A tryptophan sat on a helix of the bacterial ribonuclease VapC, in a patch of hydrophobic side chains bordered by charged ones. That patch was the target for a 93-residue minibinder.

Here is the target sequence: MVIDTSAILAWLKGEPERERIVAAIEANPVRRVSAVSLMEAHIVIRSRERPGMISKLHAFLEIIDAIIVPFDEGQAHVAAEAFRRYGKGQKHPAQLNMGYCAVYALARQVNEPLLFIGGDFARTDLVTC

And here is the starting binder: MNALEKLYIVLAEIKAAKPELAVWRAKVRALEAKGLGNLSAAESAELAANRDKVNVLLVYIDFLEHRVDVLKREAAEEEWDRRGGGGHHHHRQ

The predicted pose of the binder on its target:
């Protein structure tokens, strides 16, 4: 599975989706997180932050045995095409930002289900969990 | 390993983690009781490190407790399937 930043932040904030997130993790023993998603999580946590939330982020990723996947050239090509099709300001209703296009590219590269919270990926062609 | 076997392992992990959390919470409370303005630089750094330990253990226990809820439902479904299941079994896919 690929885990988007939205699911990581939902877990850390104690949002109602925590049980769904745990069920998806239990069902999928291989858990991938884009390095772009890790960077995004750090930025979001620091912009809003109470002390200790960064240590909670790293603890959560360690607990789930997350594989941090580097952003590579193949992903860059897929992300650019995803932005052309789904990106914010395009005609398609998905309206993905550039960070979401990177997660899309990883999910396509590994051909694995995506775990996310909210509506951003729901209007793409990705398989979800 | 079936869901019931996993559940016993996770319950044992929670049981072991709770006394450890209590130890680190006591260390945090001892430093806080001095008053934050009365801590040396070394004591302030120790308080931050001890609070990080508390946060790590809280995330760990919290994740495991949610796993217990998931595994309880999975174990109940595996038990139902093993007994031949009724005509109203709900598909999880």
């Amino acid at each position: 599975m690929v885990i988007d930043t939205s699911a990581i932040l939902a877990w850390l904030k104690g949002e109602p989706e925590r049980e769904r997130i745990v069920a998806a993790i239990e069902a999928n023993p291989v858990r991938r997180v884009s390095a772009v998603s890790l960077m995004e999580a750090h930025i979001v946590i620091r912009s809003r932050e109470r002390p200790g939330m960064i240590s909670k982020l790293h603890a959560f990723l360690e607990i789930i045995d997350a594989i941090i996947v580097p952003f590579d050239e193949g992903q860059a090509h897929v992300a650019a095409e995803a932005f052309r099709r789904y990106g914010k300001g395009q005609k398609h209703p998905a309206q993905l930002n550039m960070g979401y296009c990177a997660v899309y590219a990883l999910a396509r590269q590994v051909n694995e289900p995506l775990l996310f919270i909210g509506g951003d990926f729901a209007r793409t062609d990705l398989v979800t969990c | 390993m079936n869901a019931l076997e996993k559940l016993y392992i996770v319950l044992a992990e929670i049981k072991a983690a709770k006394p450890e959390l209590a130890v680190w919470r006591a260390k945090v409370r001892a430093l806080e009781a001095k008053g934050l303005g009365n801590l040396s630089a070394a004591e302030s750094a120790e308080l931050a490190a001890n609070r990080d330990k508390v946060n790590v253990l809280l995330v760990y226990i919290d994740f495991l407790e949610h796993r217990v809820d998931v595994l309880k439902r999975e174990a109940a479904e595996e038990e139902w399937d093993r007994r031949g299941g009724g005509g109203h079994h709900h598909h999880r896919q």

The binder laid its second helix across the target's Trp11 and the surrounding surface. Keep in mind that every structure and outcome here came from computer predictions of the interface, and none was measured.

## Round 1: Position 55

The first mutation took binder asparagine 55 to serine. The asparagine had only grazed the target's Gly52, Ser55 and Lys56. Affinity was expected to stay about level, so the starting design remained the running best. Serine just brushed target Lys56, apparently trading one marginal contact for another.

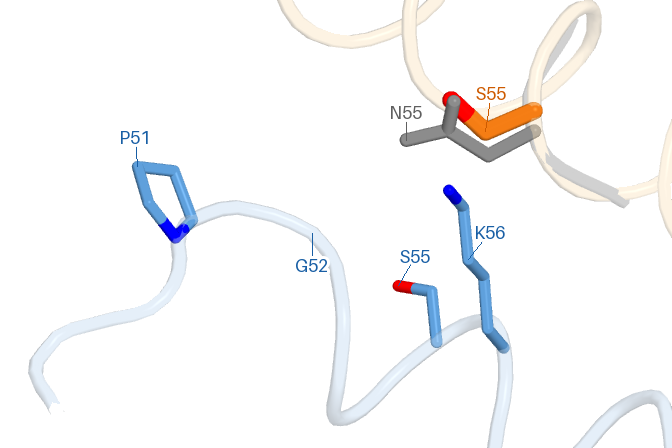
Binder asparagine 55 (gray) to serine (orange), with target Pro51, Gly52, Ser55 and Lys56 in blue. Throughout, dashed lines are the polar contacts of just the one model drawn; the text follows the consensus of the predictions, so the two can differ.

## Round 2: Position 60

Binder tyrosine 60, which rested against target Ile63, went to leucine. This was expected to enhance affinity, and it became the running best. Leucine leaned on the same isoleucine. It may have fitted more comfortably, but the contacts alone did not explain the gain.

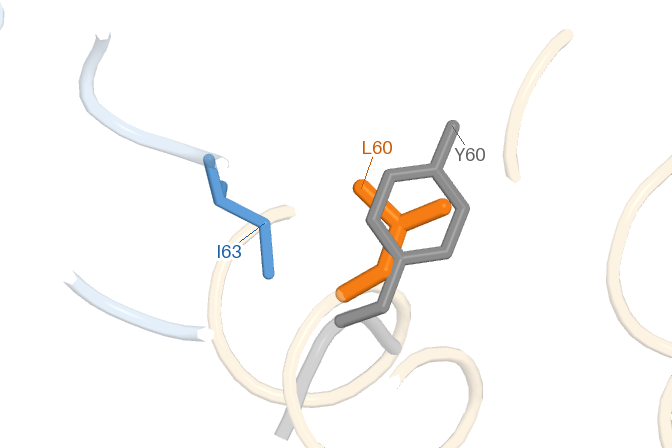
Binder tyrosine 60 to leucine, beside target Ile63.

## Round 3: Position 70

Farther along the binder's helix came valine 70 to leucine, where valine lay against target Val22 and Ala23. The mutation was expected neither to help nor to hurt, and valine stayed. Leucine met the same partners, so its extra carbon seemingly found little to do.

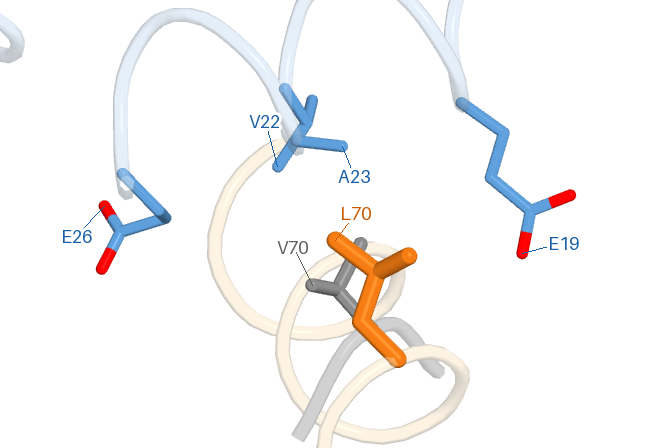
Binder valine 70 to leucine, with target Glu19, Val22, Ala23 and Glu26.

## Round 4: Position 73

What about binder arginine 73 to lysine? The arginine formed a salt bridge with target Glu19. Predicted affinity hardly moved, and the mutation was set aside. Lysine made the same bridge, as you might expect from another long, positively charged side chain.

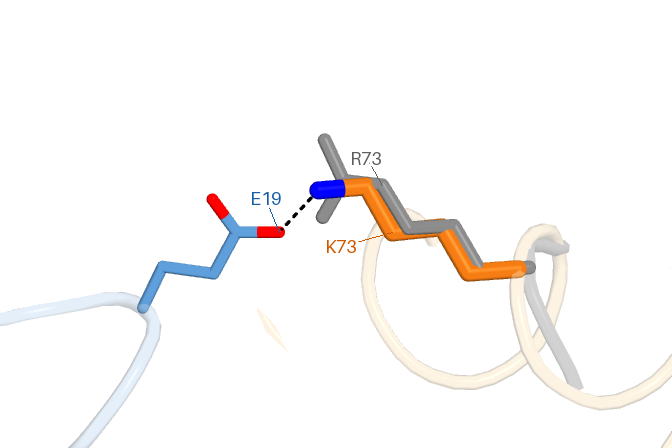
Binder arginine 73 to lysine, opposite target Glu19.

## Round 5: Position 59

Next was binder valine 59 to isoleucine. The valine nestled among the target's Trp11, Lys56, Ala59, Phe60 and Ile63. The mutation was expected to reduce affinity and was dropped. Although larger, isoleucine lost touch with target Trp11 and Phe60, which suggested that it could not settle into the space valine occupied.

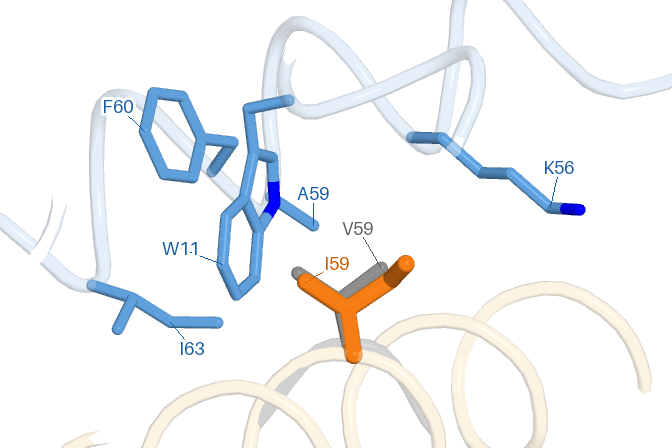
Binder valine 59 to isoleucine, among target Trp11, Lys56, Ala59, Phe60 and Ile63.

## Round 6: Position 63

Binder phenylalanine 63 went to leucine. Its ring had contacted target Trp11, Val22, Ile25, Phe60, Ile63 and Ile64. This was expected to hurt badly, so phenylalanine stayed. The variant could not be placed reliably on the target, leaving no contacts to read. Leucine was probably too small to fill this hydrophobic hollow as a ring did.

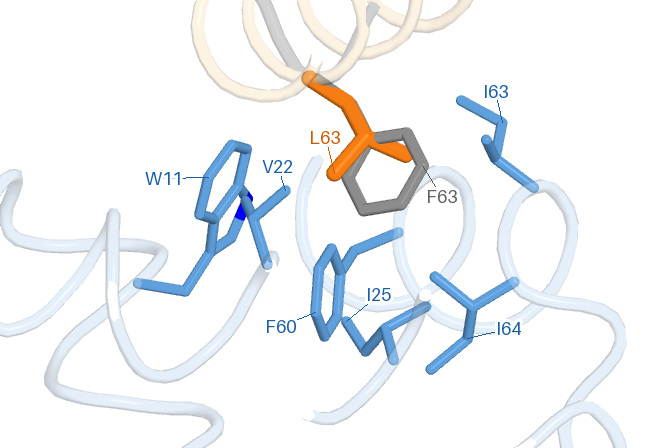
Binder phenylalanine 63 to leucine, amid target Trp11, Val22, Ile25, Phe60, Ile63 and Ile64.

## Round 7: Position 56

Then came binder valine 56 to tyrosine, where valine touched only target Ala59. The mutation was expected to enhance affinity greatly, giving a new running best. Tyrosine kept that contact and extended to target Glu62 and Ile63, while binder Asn55 gained a hydrogen bond to target Ser55. The ring likely covered surface beyond valine's reach.

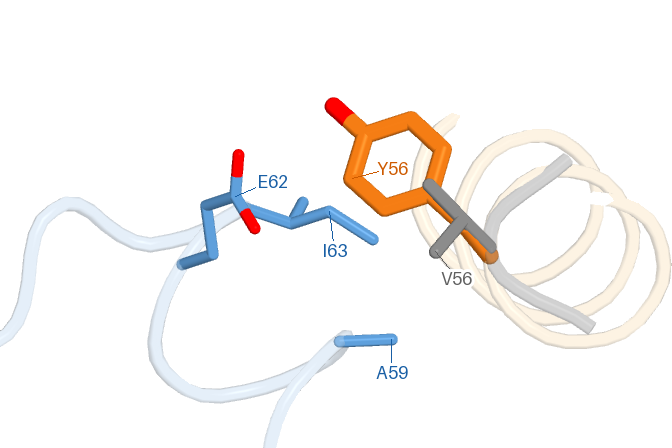
Binder valine 56 to tyrosine, with target Ala59, Glu62 and Ile63.

## Round 8: Position 70

Binder valine 70, now lying against target Val22, Ala23 and Glu26, was mutated to glycine. Removing the side chain was expected to hurt, and valine was retained. Glycine merely skimmed target Glu19, and binder Lys6 lost its salt bridge to target Glu26. Lost packing could explain the result, as could glycine's tendency to loosen a helix.

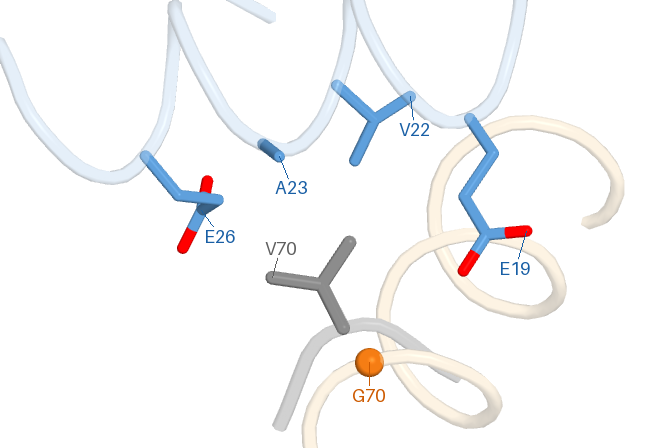
Binder valine 70 to glycine, near target Glu19, Val22, Ala23 and Glu26.

## Round 9: Positions 60 and 62

Two binder mutations arrived together, leucine 60 to valine and aspartate 62 to lysine. The leucine touched target Ile63, while the aspartate lay against target Trp11 and formed a salt bridge with Arg18. The pair was expected to reduce affinity sharply and was discarded. No trustworthy arrangement of the complex emerged. Lysine may have repelled target Arg18, and valine may have suited the helix less well, but neither effect was isolated.

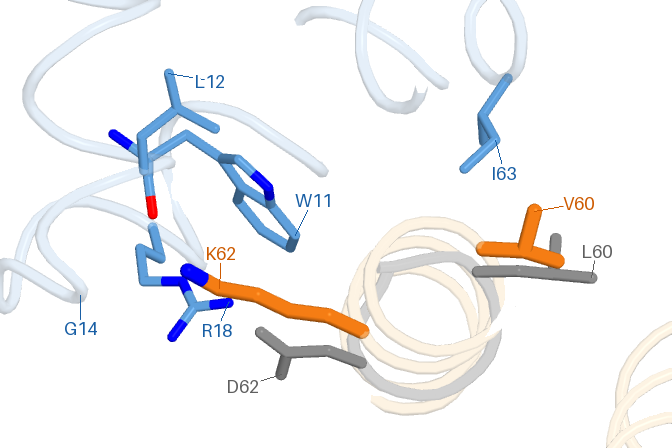
Binder leucine 60 to valine and aspartate 62 to lysine, overlaid on the earlier design's pose, with target Trp11, Arg18 and Ile63.

## Round 10: Positions 62 and 63

This round paired binder aspartate 62 to alanine with phenylalanine 63 to tyrosine. The aspartate engaged target Trp11 and Arg18, and the phenylalanine filled the hydrophobic hollow beside Trp11. Together they were expected to help, and both mutations entered the running best.

Alanine still touched target Trp11 but gave up the salt bridge. Tyrosine preserved the ring's contacts and added a hydrogen bond to target Glu26, which lost its bridge to binder Lys6. That new bond was a plausible source of the gain, though alanine may also have contributed.

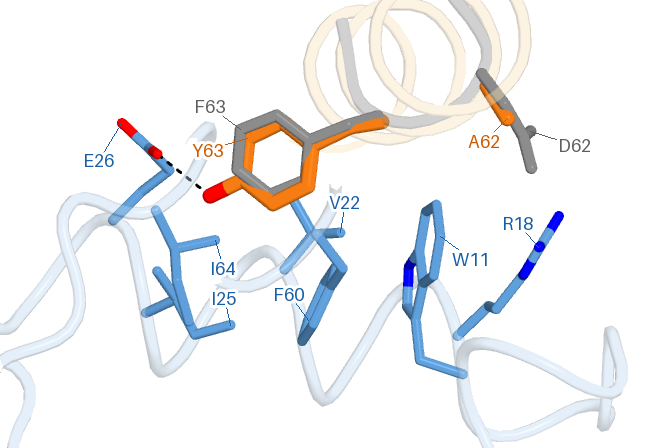
Binder aspartate 62 to alanine and phenylalanine 63 to tyrosine, with target Trp11, Arg18, Val22, Glu26 and Phe60.

## Round 11: Positions 55 and 60

Binder asparagine 55 to glutamate came with leucine 60 to isoleucine. The asparagine touched target Lys56 and hydrogen-bonded to Ser55, and the leucine met target Ile63. This combination was expected to hurt considerably, and neither mutation was kept.

Glutamate formed a salt bridge with target Lys56, and isoleucine contacted target Ala59 and Ile63. However, the hydrogen bonds to target Ser55 vanished, and binder Tyr56 and Val59 both lost target Ile63. Those losses perhaps outweighed the new contacts, with either mutation possibly responsible.

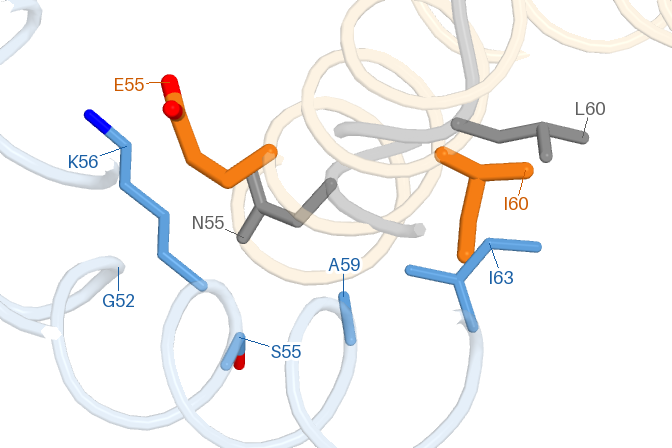
Binder asparagine 55 to glutamate and leucine 60 to isoleucine, with target Ser55, Lys56, Ala59 and Ile63.

## Round 12: Position 60

Binder leucine 60, still against target Ile63, went to tryptophan. Little difference in affinity was expected, so leucine remained. The much larger ring found only that same isoleucine. Evidently there was room here, which argued against bulk alone as the original tyrosine's drawback.

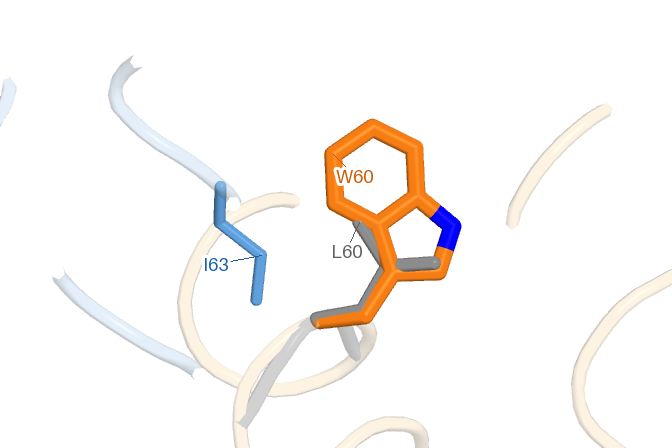
Binder leucine 60 to tryptophan, beside target Ile63.

## Round 13: Position 67

Now consider binder arginine 67 to alanine. The arginine lay along target Val22 and Glu26, forming a salt bridge with the latter. Shortening it was expected to reduce affinity, and the running best stood. Alanine kept only a faint contact with target Val22, so the cost probably came from losing both packing and charge pairing.

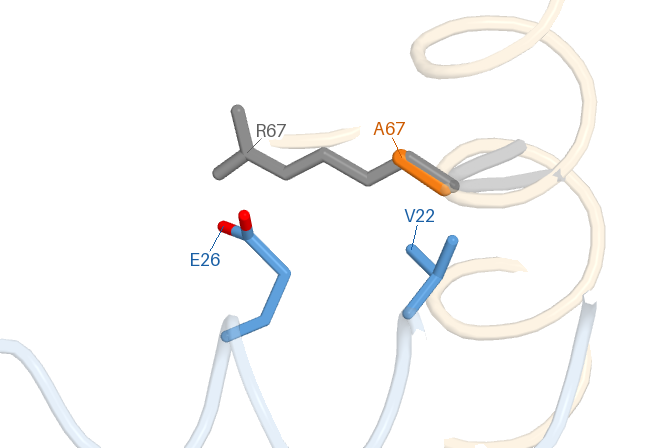
Binder arginine 67 to alanine, with target Val22 and Glu26.

## Round 14: Position 69

Binder aspartate 69 sat against target Glu19, negative beside negative, and was mutated to leucine. The expected effect on affinity was negligible, and aspartate stayed. Leucine touched the same glutamate without the charge conflict, suggesting that the repulsion had cost little.

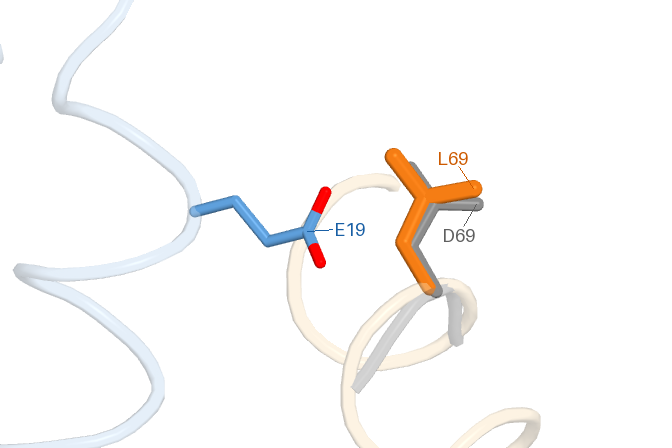
Binder aspartate 69 to leucine, next to target Glu19.

## Round 15: Position 73

Binder arginine 73, with its salt bridge to target Glu19, went to histidine. Predicted affinity was essentially unchanged, as was the running best. Histidine made no lasting contact with the target. The bridge therefore seemed dispensable, perhaps because water competes well for charges at an interface's edge.

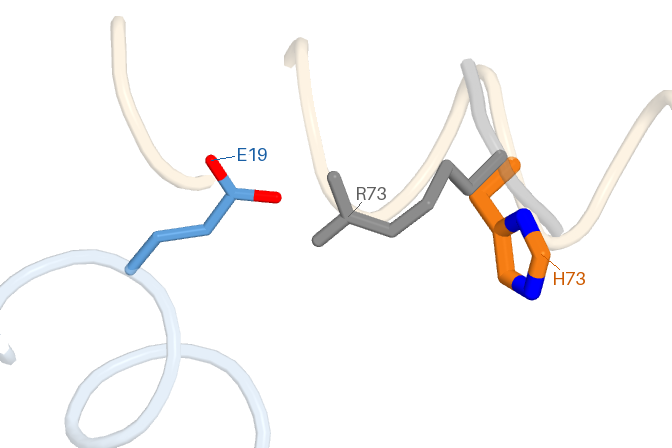
Binder arginine 73 to histidine, opposite target Glu19.

## Round 16: Positions 6 and 56

Lysine 6 to glutamate, on the binder's first helix, accompanied tyrosine 56 to valine on its second. The lysine no longer had a stable target partner, while the tyrosine covered target Ala59, Glu62 and Ile63. A large reduction in affinity was expected, and the pair was dropped. Glutamate found no stable partner either, and valine reached only target Ala59. The smaller footprint likely accounted for at least part of the loss.

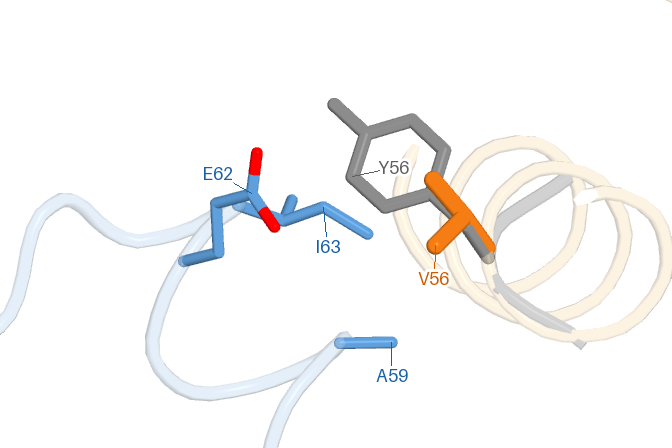
Binder tyrosine 56 to valine, with target Ala59, Glu62 and Ile63.

## Round 17: Position 56

Here binder tyrosine 56 to valine came alone, removing the ring from target Ala59, Glu62 and Ile63. It was expected to hurt, and tyrosine was kept. Valine again touched just target Ala59. Since the previous pair fared worse, glutamate at binder position 6 probably carried its own penalty, perhaps through longer-range repulsion from target Glu26.

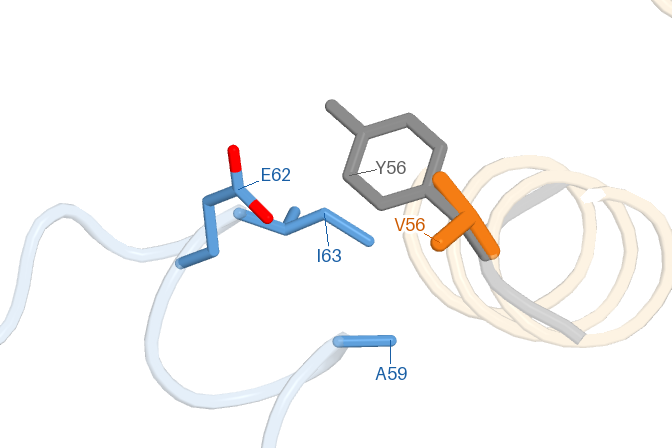
Binder tyrosine 56 to valine, beside target Ala59, Glu62 and Ile63.

## What the predictions favored

The best design overall came from round 10 and was expected to have much higher affinity than the start. It carried valine 56 to tyrosine, tyrosine 60 to leucine, aspartate 62 to alanine and phenylalanine 63 to tyrosine, and its interface was predicted with confidence.

Here is its sequence: MNALEKLYIVLAEIKAAKPELAVWRAKVRALEAKGLGNLSAAESAELAANRDKVNYLLVLIAYLEHRVDVLKREAAEEEWDRRGGGGHHHHRQ

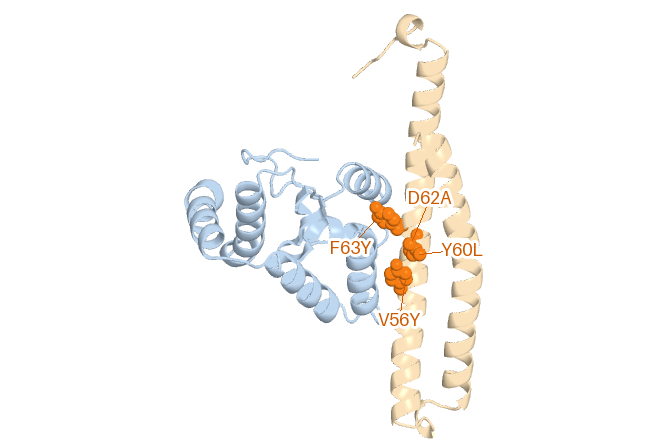
The whole final complex, with the target in pale blue, the binder in pale orange and the side chains that differ from the start as orange spheres.

So what did this target want? The predictions favored a helix with an aromatic ring at binder position 63, filling the hollow beside target Trp11, and a tyrosine at 56 reaching target Glu62 and Ile63. Between them, they favored a compact valine at binder position 59 and leucine or tryptophan at 60. Farther along, they favored binder Arg67 paired with target Glu26, and valine or leucine at binder position 70. Alanine was acceptable at binder position 62, while 69 and 73 tolerated the mutations tried.

On the binder, the predictions argued against leucine at 63, isoleucine at 59, and shrinking 56, 67 or 70. Glutamate at 6 or 55, lysine at 62, and valine or isoleucine at 60 also deserved caution, although each appeared only alongside another mutation.